Mutations in a minibinder against L-2-amino-thiazoline-4-carboxylic acid hydrolase

The target is L-2-amino-thiazoline-4-carboxylic acid hydrolase from a Dehalococcoidia bacterium.

Target sequence: MEEMEDKLGIKVGKGKVDPEVLRVFAETVAPAVLPRVVRGIMKGVFELDEEARNKVLEEMGRACYEGFAEFVGTPPRGMDIESACEWLNDSVPHNRRFQRAGDTIYWEADIKDTYGGCMCILVRLGIIEPSPELCICSTHYCKRAFEEMTGKHVEGELVETINSGSRNCVFRYHFQPTPYSSKSGR

Starting binder sequence: MSEEEKRERAEKRHRKLIEILIEVLEKNLDDPYARKALKILKKAKKSDFEEMSNLNFKAFLTLFF

Predicted starting complex, target first:
């Protein structure tokens, strides 16, 4: 039971269901059902007005970052803006370079033939369709990464994306002098 | 659960992920990004938790960004 909870990032509540039955359900049935639930939720989200939709997408981006931080890893901390930019550029392919201009970082991805479509894992897995509105989520994911690396508040903006019909995905991140403190208690 | 217990569980998950990814990537050695990520993950395997976490994040960027 504890291994399953750690594997899936959940806490099984008290109940009368056999823990081994819950493990089987979590490993077999839930992987098929949850993508369909996500797809249904996102259909409803895209029918909201822009302000409500963007609020949900912001929380999605935060949750996505937190999930990857918990199950994959986190970037280095204590970096200045230039060092953070250089670290990311050493990590990514040469056609996905982060470019610094003062207190701003631009991230432009050349997606010709190297990586194909959208970088969102929900899109790559076919769970949801790409759309310009969805890219708000990715903006908040990367904003969190930069805030943790530099300790500064970051404002993220979409300039253009492949989901909006553009050939390149371009994000813009403005670093502010206000200190950032991580709220992750994980 | 204590913070130390949370860290120990996270470390176990991260090291399990590294083992799985190494096994998968060793089957795709003609991809230069798979080779780069593999080098990073092999180093992460030998590292303490904080360095491992940073290297895992780096490998993720290499494979997906």

All structures and binding effects described here are computed, not measured.

Is the L17F mutant predicted to improve on the starting design? Yes, it is an improvement. In the binder's first helix, both leucine and phenylalanine rest against the target's Val72, but the larger ring may cover this hydrophobic spot more fully. Nearby, binder Arg13 and His14 gain hydrogen bonds to the target's backbone, while Arg9 and Arg13 lose salt bridges. This mutant becomes the running best.

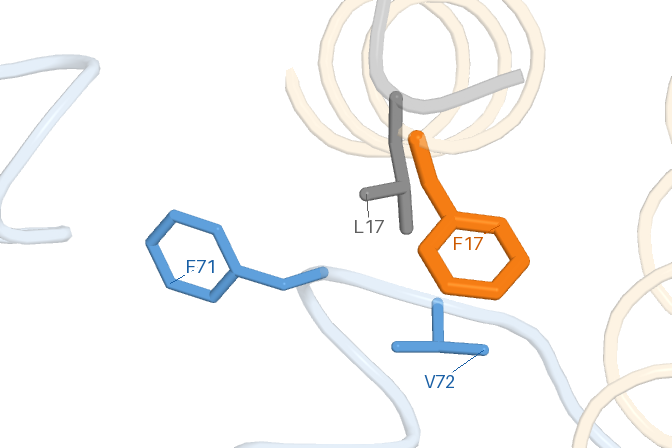
L17F beside target Phe71 and Val72, with the old side chain gray, the new one orange and target residues blue. These views use one predicted model apiece and draw its polar contacts as dashes; some don't hold up in repeat predictions, and the text doesn't count them.

What does K58A do to predicted affinity? It lowers it sharply. Lys58, in the binder's third helix, lies against target Trp87, forms a salt bridge with Asp90 and hydrogen-bonds to Ser91. Alanine keeps only a touch on Ser91, and the binder settles differently. Lysine's long nonpolar stem and charged tip both seem suited to this patch.

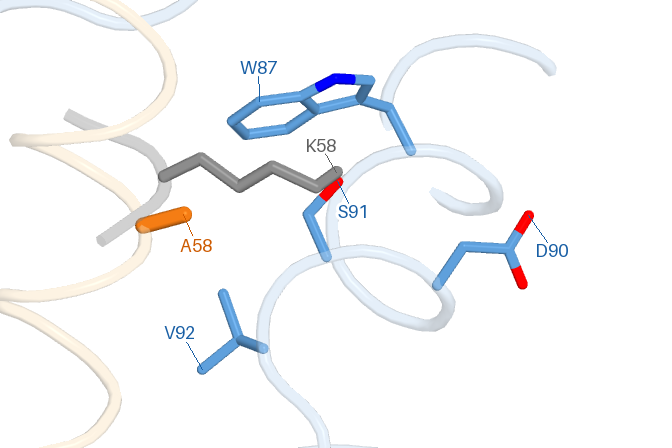
K58A with target Trp87, Asp90, Ser91 and Val92.

Is the F57G mutant expected to bind more tightly or more loosely than the running best? Far more loosely. Phe57, also in the third helix, contacts the target's Tyr65, Trp87 and the loop from Gly73 to Pro75. With glycine, the binder cannot be placed reliably, so its contacts are unknown. Glycine removes the side chain and also tends to destabilize helices, and either could matter.

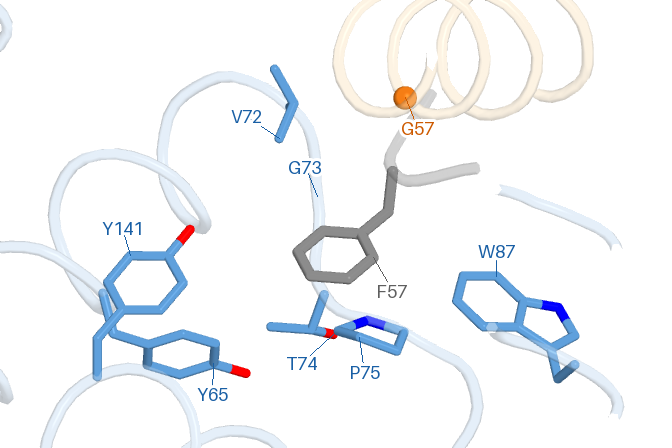
F57G with target Tyr65, Trp87 and the stretch from Val72 to Pro75.

Does Y33D compromise predicted binding? No, it matches the running best. Tyrosine and aspartate both touch target Pro93 from the binder's second helix. Since a small charged residue serves as well as an aromatic one, this contact probably asks little of the side chain. Tyr33 stays.

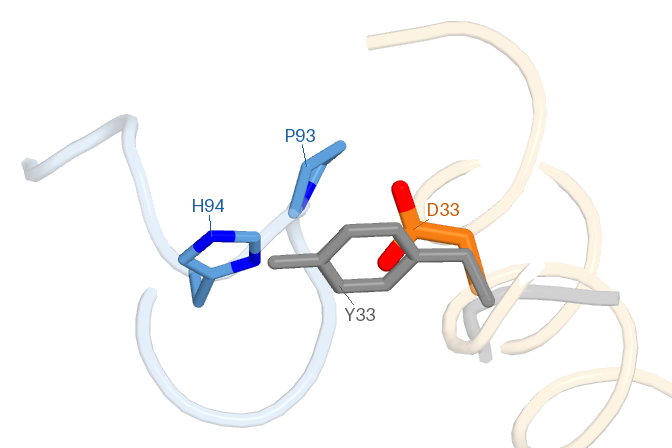
Y33D near target Pro93 and His94.

Is R13I worth pursuing? No, it is predicted to bind worse. From the first helix, binder Arg13 forms a salt bridge with target Glu70, hydrogen-bonds to the backbone of Asp6 and leans on Phe71. Isoleucine retains only the Phe71 contact. This acidic area appears to prefer a long, positive hydrogen-bond donor.

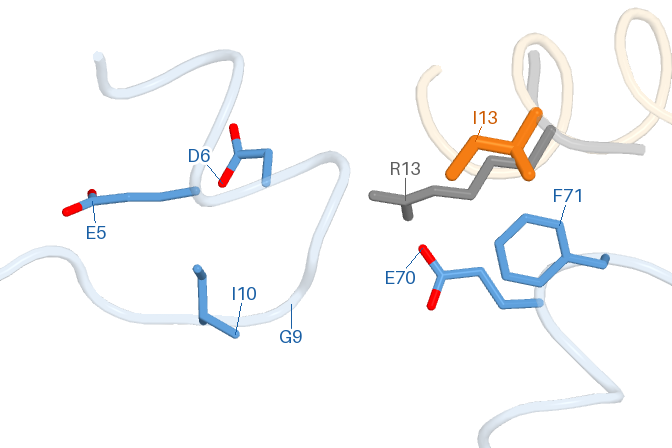
R13I with target Asp6, Glu70 and Phe71.

Is F64Q predicted to improve on the running best? No, the two are roughly equal. Phe64, at the end of the binder's third helix, only grazes target Tyr115. The glutamine mutant makes a backbone hydrogen bond with that residue, while binder Leu61 and Phe65 lose contact with target Trp87 and Cys142, respectively. The original ring seems to contribute little, and the mutation is not kept.

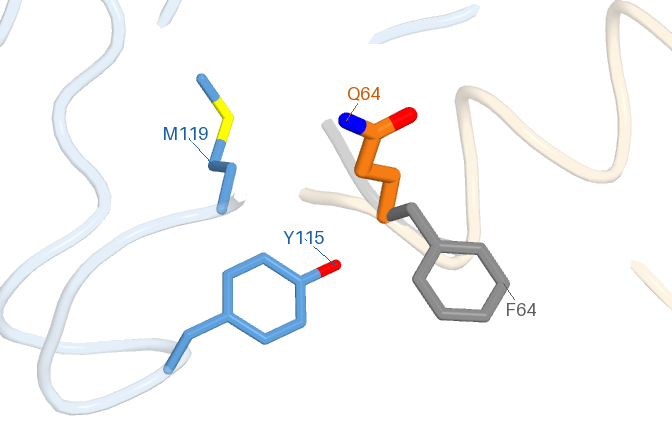
F64Q near target Tyr115 and Met119.

What does F57A do to predicted affinity? Nothing meaningful; it holds steady. Binder Ala57 still touches target Thr74 and Pro75 but loses Tyr65, Gly73 and Trp87, and new polar contacts from binder Arg13 and Tyr33 may compensate. The contrast with glycine suggests that the earlier loss came from a floppier helix or from having no side chain at all, more than from the missing ring. Phe57 is retained.

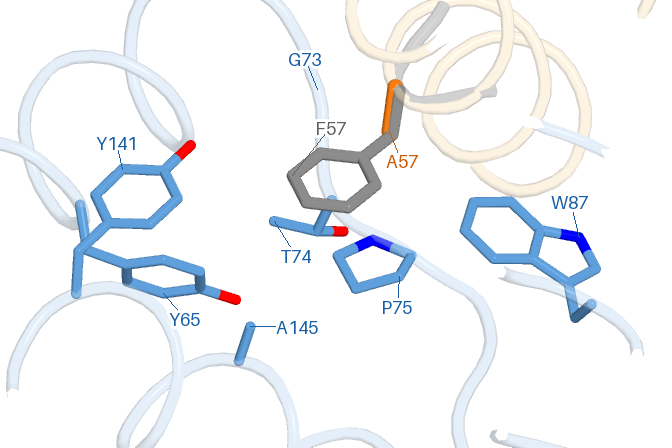
F57A with target Tyr65, Thr74, Pro75 and Trp87.

Is a mutant combining F17L and Y33D expected to bind more tightly or more loosely? Neither; it binds about as well. Binder position 17 still meets target Val72, position 33 still meets Pro93, and the first helix's polar contacts largely revert to their starting pattern. Undoing L17F might have been expected to cost something, and the contacts do not explain why it does not here. The running best keeps Phe17 and Tyr33.

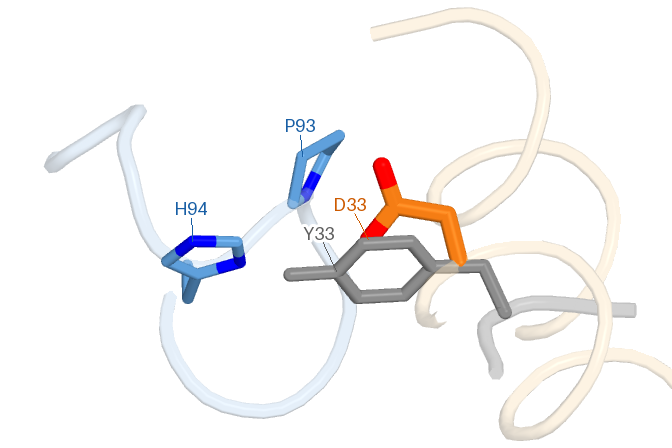
Y33D, one of the paired mutations, near target Pro93 and His94.

Does H14Q compromise predicted binding? No, it is an improvement. His14, in the binder's first helix, hydrogen-bonds to the backbone of target Ala69 and Glu70 and touches Phe71 through Gly73. Glutamine keeps just the Ala69 bond and the Phe71 contact, but its neighbors adjust. Binder Phe17 now reaches Phe71, Asn56 switches its hydrogen bond from the backbone of Val72 to that of Phe71, and Phe57 pairs backbone to backbone with Val72. The flexible amide may let both helices sit better around the end of this target helix. H14Q joins the running best.

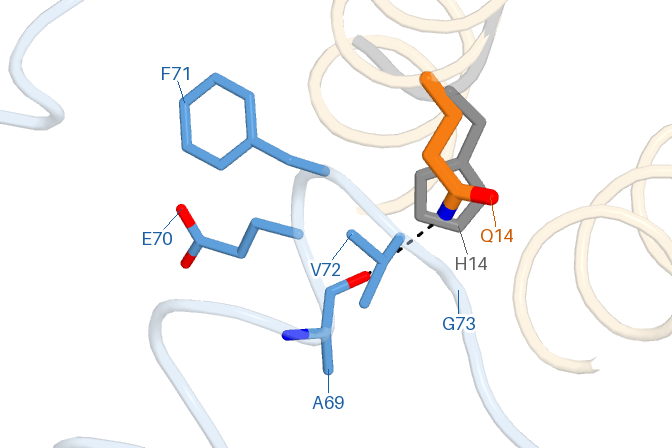
H14Q beside target residues Ala69 through Gly73.

Is K58S worth pursuing? No, it is predicted to bind worse. Serine in the binder's third helix preserves contact with target Trp87 and a hydrogen bond to Ser91, but loses the salt bridge to Asp90. That points to a role for the positive charge, while the surviving contacts may explain why the penalty is milder than alanine's.

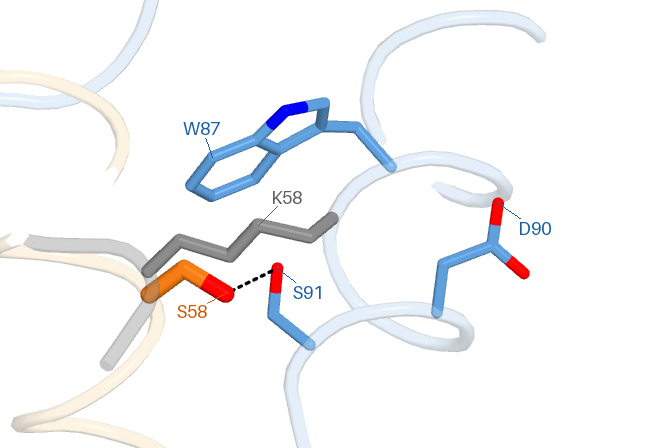
K58S with target Trp87, Asp90 and Ser91.

Is F60V predicted to improve on the running best? No, it is a step backward. Phe60, in the binder's third helix, spans target Phe68 and Val72, whereas valine reaches only Phe68. The neighboring contacts that arrived with H14Q also disappear. A large hydrophobic side chain probably helps hold that arrangement together.

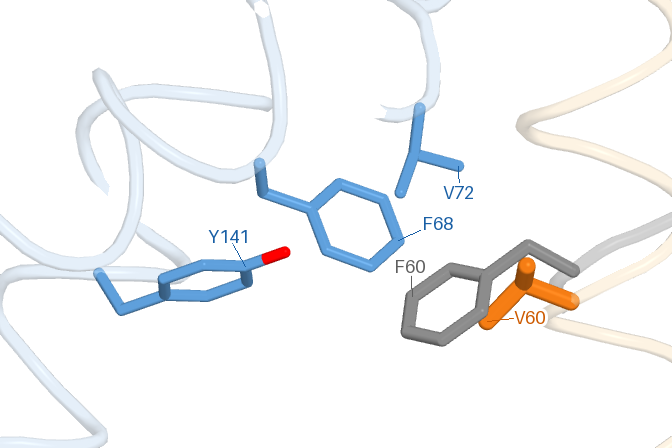
F60V with target Phe68, Val72 and Tyr141.

What do F57W and F64Y together do to predicted affinity? They raise it. In the third helix, binder Trp57 keeps phenylalanine's contacts, adds packing against target Val72, Leu88 and Ala145, and hydrogen-bonds to Tyr141. Where Phe64 only skimmed the surface, Tyr64 lies against target Met119 and Arg124 and hydrogen-bonds to the backbone of Met119 and Ile121. Each new ring offers a hydrogen-bond donor that phenylalanine lacks, but the pair cannot show which mutation matters more. Both enter the running best.

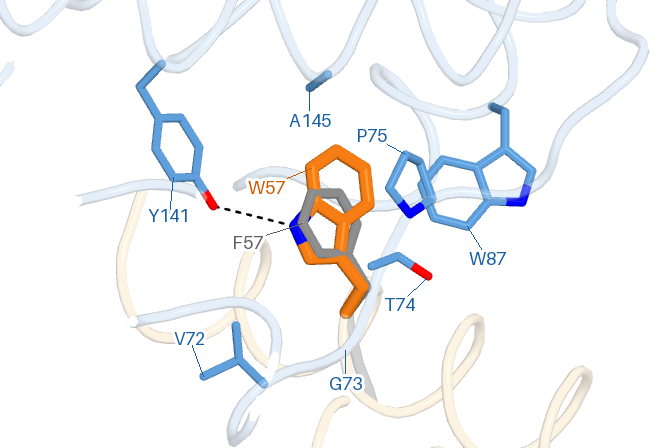
F57W, one of the paired mutations, with target Val72 through Pro75, Trp87, Tyr141 and Ala145.

Is a mutant with Q14H and K58S expected to bind more tightly or more loosely? Far more loosely. Binder Ser58 again gives up the salt bridge to target Asp90. His14 recovers its wider contacts, but binder Asn56 loses its bond to the Phe71 backbone and Trp57 its backbone pairing with Val72. Each of these residues was the less favored choice when compared singly, so both probably contribute.

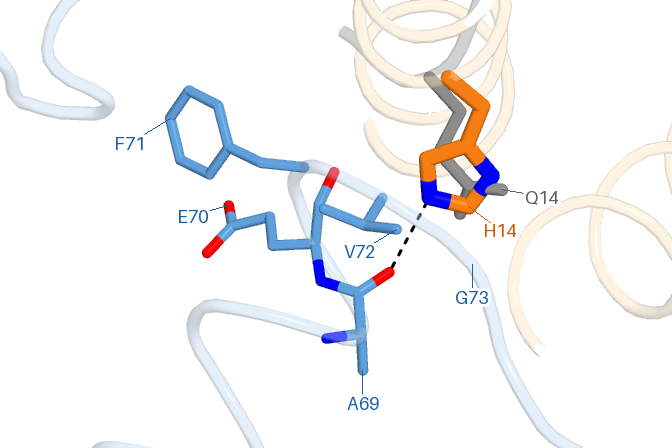
Q14H, one of the paired mutations, beside target Ala69 through Gly73.

Does Y64S compromise predicted binding? Yes, severely. Binder Ser64 makes only a backbone hydrogen bond with target Tyr115, abandoning Met119, Ile121 and Arg124. Further along the same helix, Trp57 loses its bond to target Tyr141, and Lys58 and Thr62 lose bonds to Ser91. Although the original phenylalanine was dispensable, tyrosine now seems to steady much of the third helix.

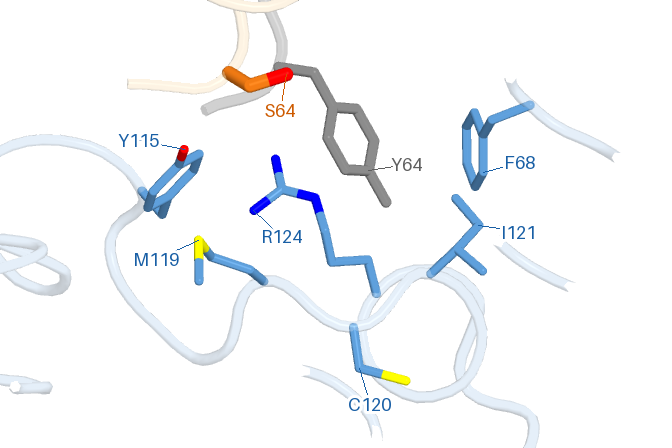
Y64S with target Tyr115, Met119, Ile121 and Arg124.

Is F65R worth pursuing? Not for binding, which is predicted to be essentially unchanged. The binder's last residue, Phe65, nestles against target Val92, Trp107 and Met119. Arginine instead lies along Pro93 and Tyr115 and adds hydrogen bonds to Tyr115 and Arg124, while the backbone bond to Arg96 persists. The polar contacts may offset the lost hydrophobic ones. Phe65 stays.

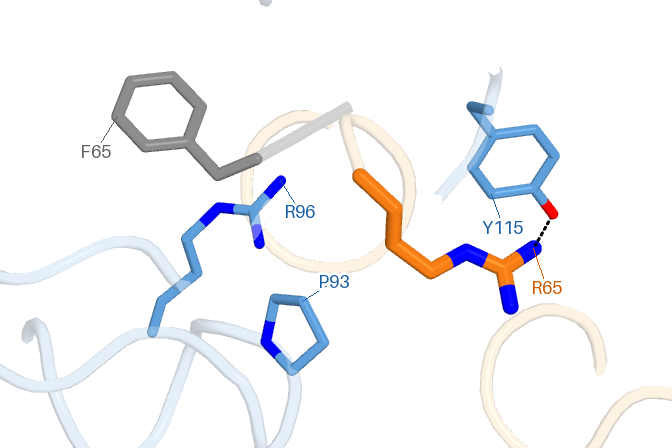
F65R near target Pro93, Arg96 and Tyr115, with the old binder overlaid on the new pose.

Is Y64W predicted to improve on the running best? No, they are roughly equal. Binder Trp64 keeps the contacts with target Met119 and Arg124 and trades the hydrogen bond to Ile121 for packing against it. Either aromatic ring with a hydrogen-bond donor seems to suit this site. Tyr64 is retained.

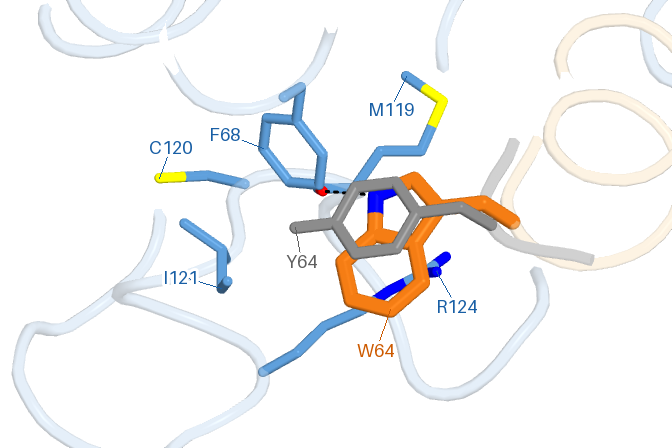
Y64W with target Met119, Ile121 and Arg124.

What does F17A do to predicted affinity? It lowers it greatly. Binder Phe17 covers target Phe71 and Val72, whereas alanine makes no lasting contact. The bonds from binder Asn56 to Phe71 and Trp57 to Val72 go too. This first-helix position apparently needs hydrophobic reach, which leucine supplied in earlier designs and alanine cannot.

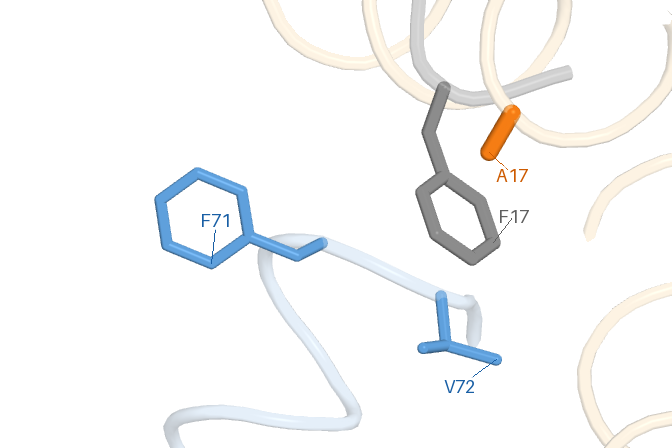
F17A beside target Phe71 and Val72.

Is the R9I mutant expected to bind more tightly or more loosely? Neither; it binds about as well. Arg9, in the binder's first helix, forms a salt bridge with target Glu70, while isoleucine stays clear of the target. The bridge may be expendable because binder Arg13 also pairs with Glu70. The mutation is not kept.

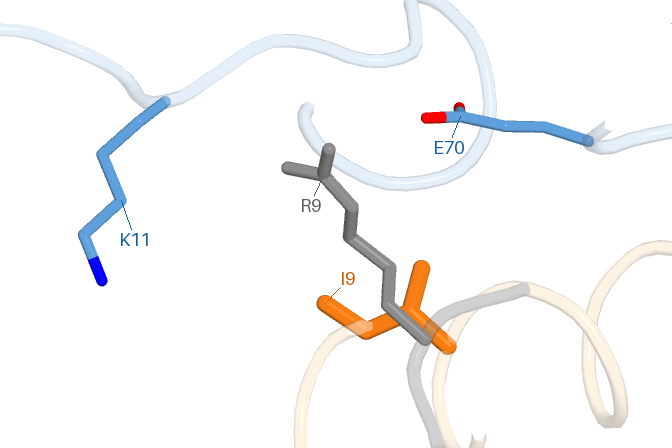
R9I near target Lys11 and Glu70.

The best design overall carries H14Q, L17F, F57W and F64Y. It is predicted to bind far better than the starting design, and its interface is modelled with confidence.

Final binder sequence: MSEEEKRERAEKRQRKFIEILIEVLEKNLDDPYARKALKILKKAKKSDFEEMSNLNWKAFLTLYF

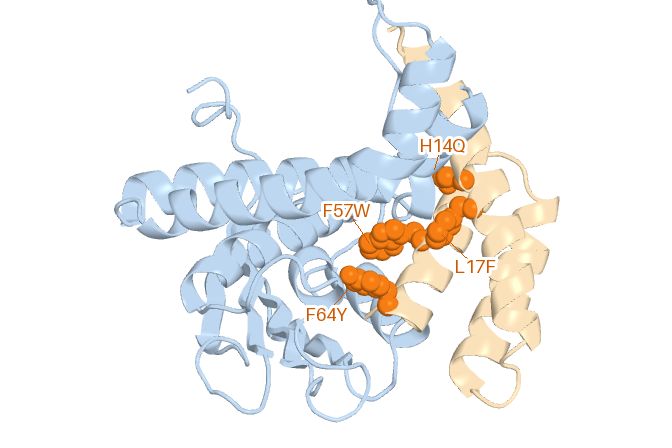
The whole final complex, with the target pale blue, the binder pale orange and side chains that differ from the start shown as orange spheres.

Against this target, the predictions favor large hydrophobic side chains around its Phe68, Phe71 and Val72, supplied by binder Phe17 and Phe60. Beside them, glutamine is preferred to histidine at binder position 14. They also favor long, positive side chains at binder positions 13 and 58, paired with target Glu70 and Asp90.

In the third helix, the favored combination is tryptophan at binder position 57, reaching from the target's Gly73 loop to Trp87 and Tyr141, and tyrosine or tryptophan at position 64, against target Met119, Ile121 and Arg124. Binder positions 9, 33 and 65 tolerate the quite different side chains tried there. The predictions argue against glycine at binder position 57, against small residues at 17, 58, 60 and 64, and against giving up the positive charge at 13 or 58.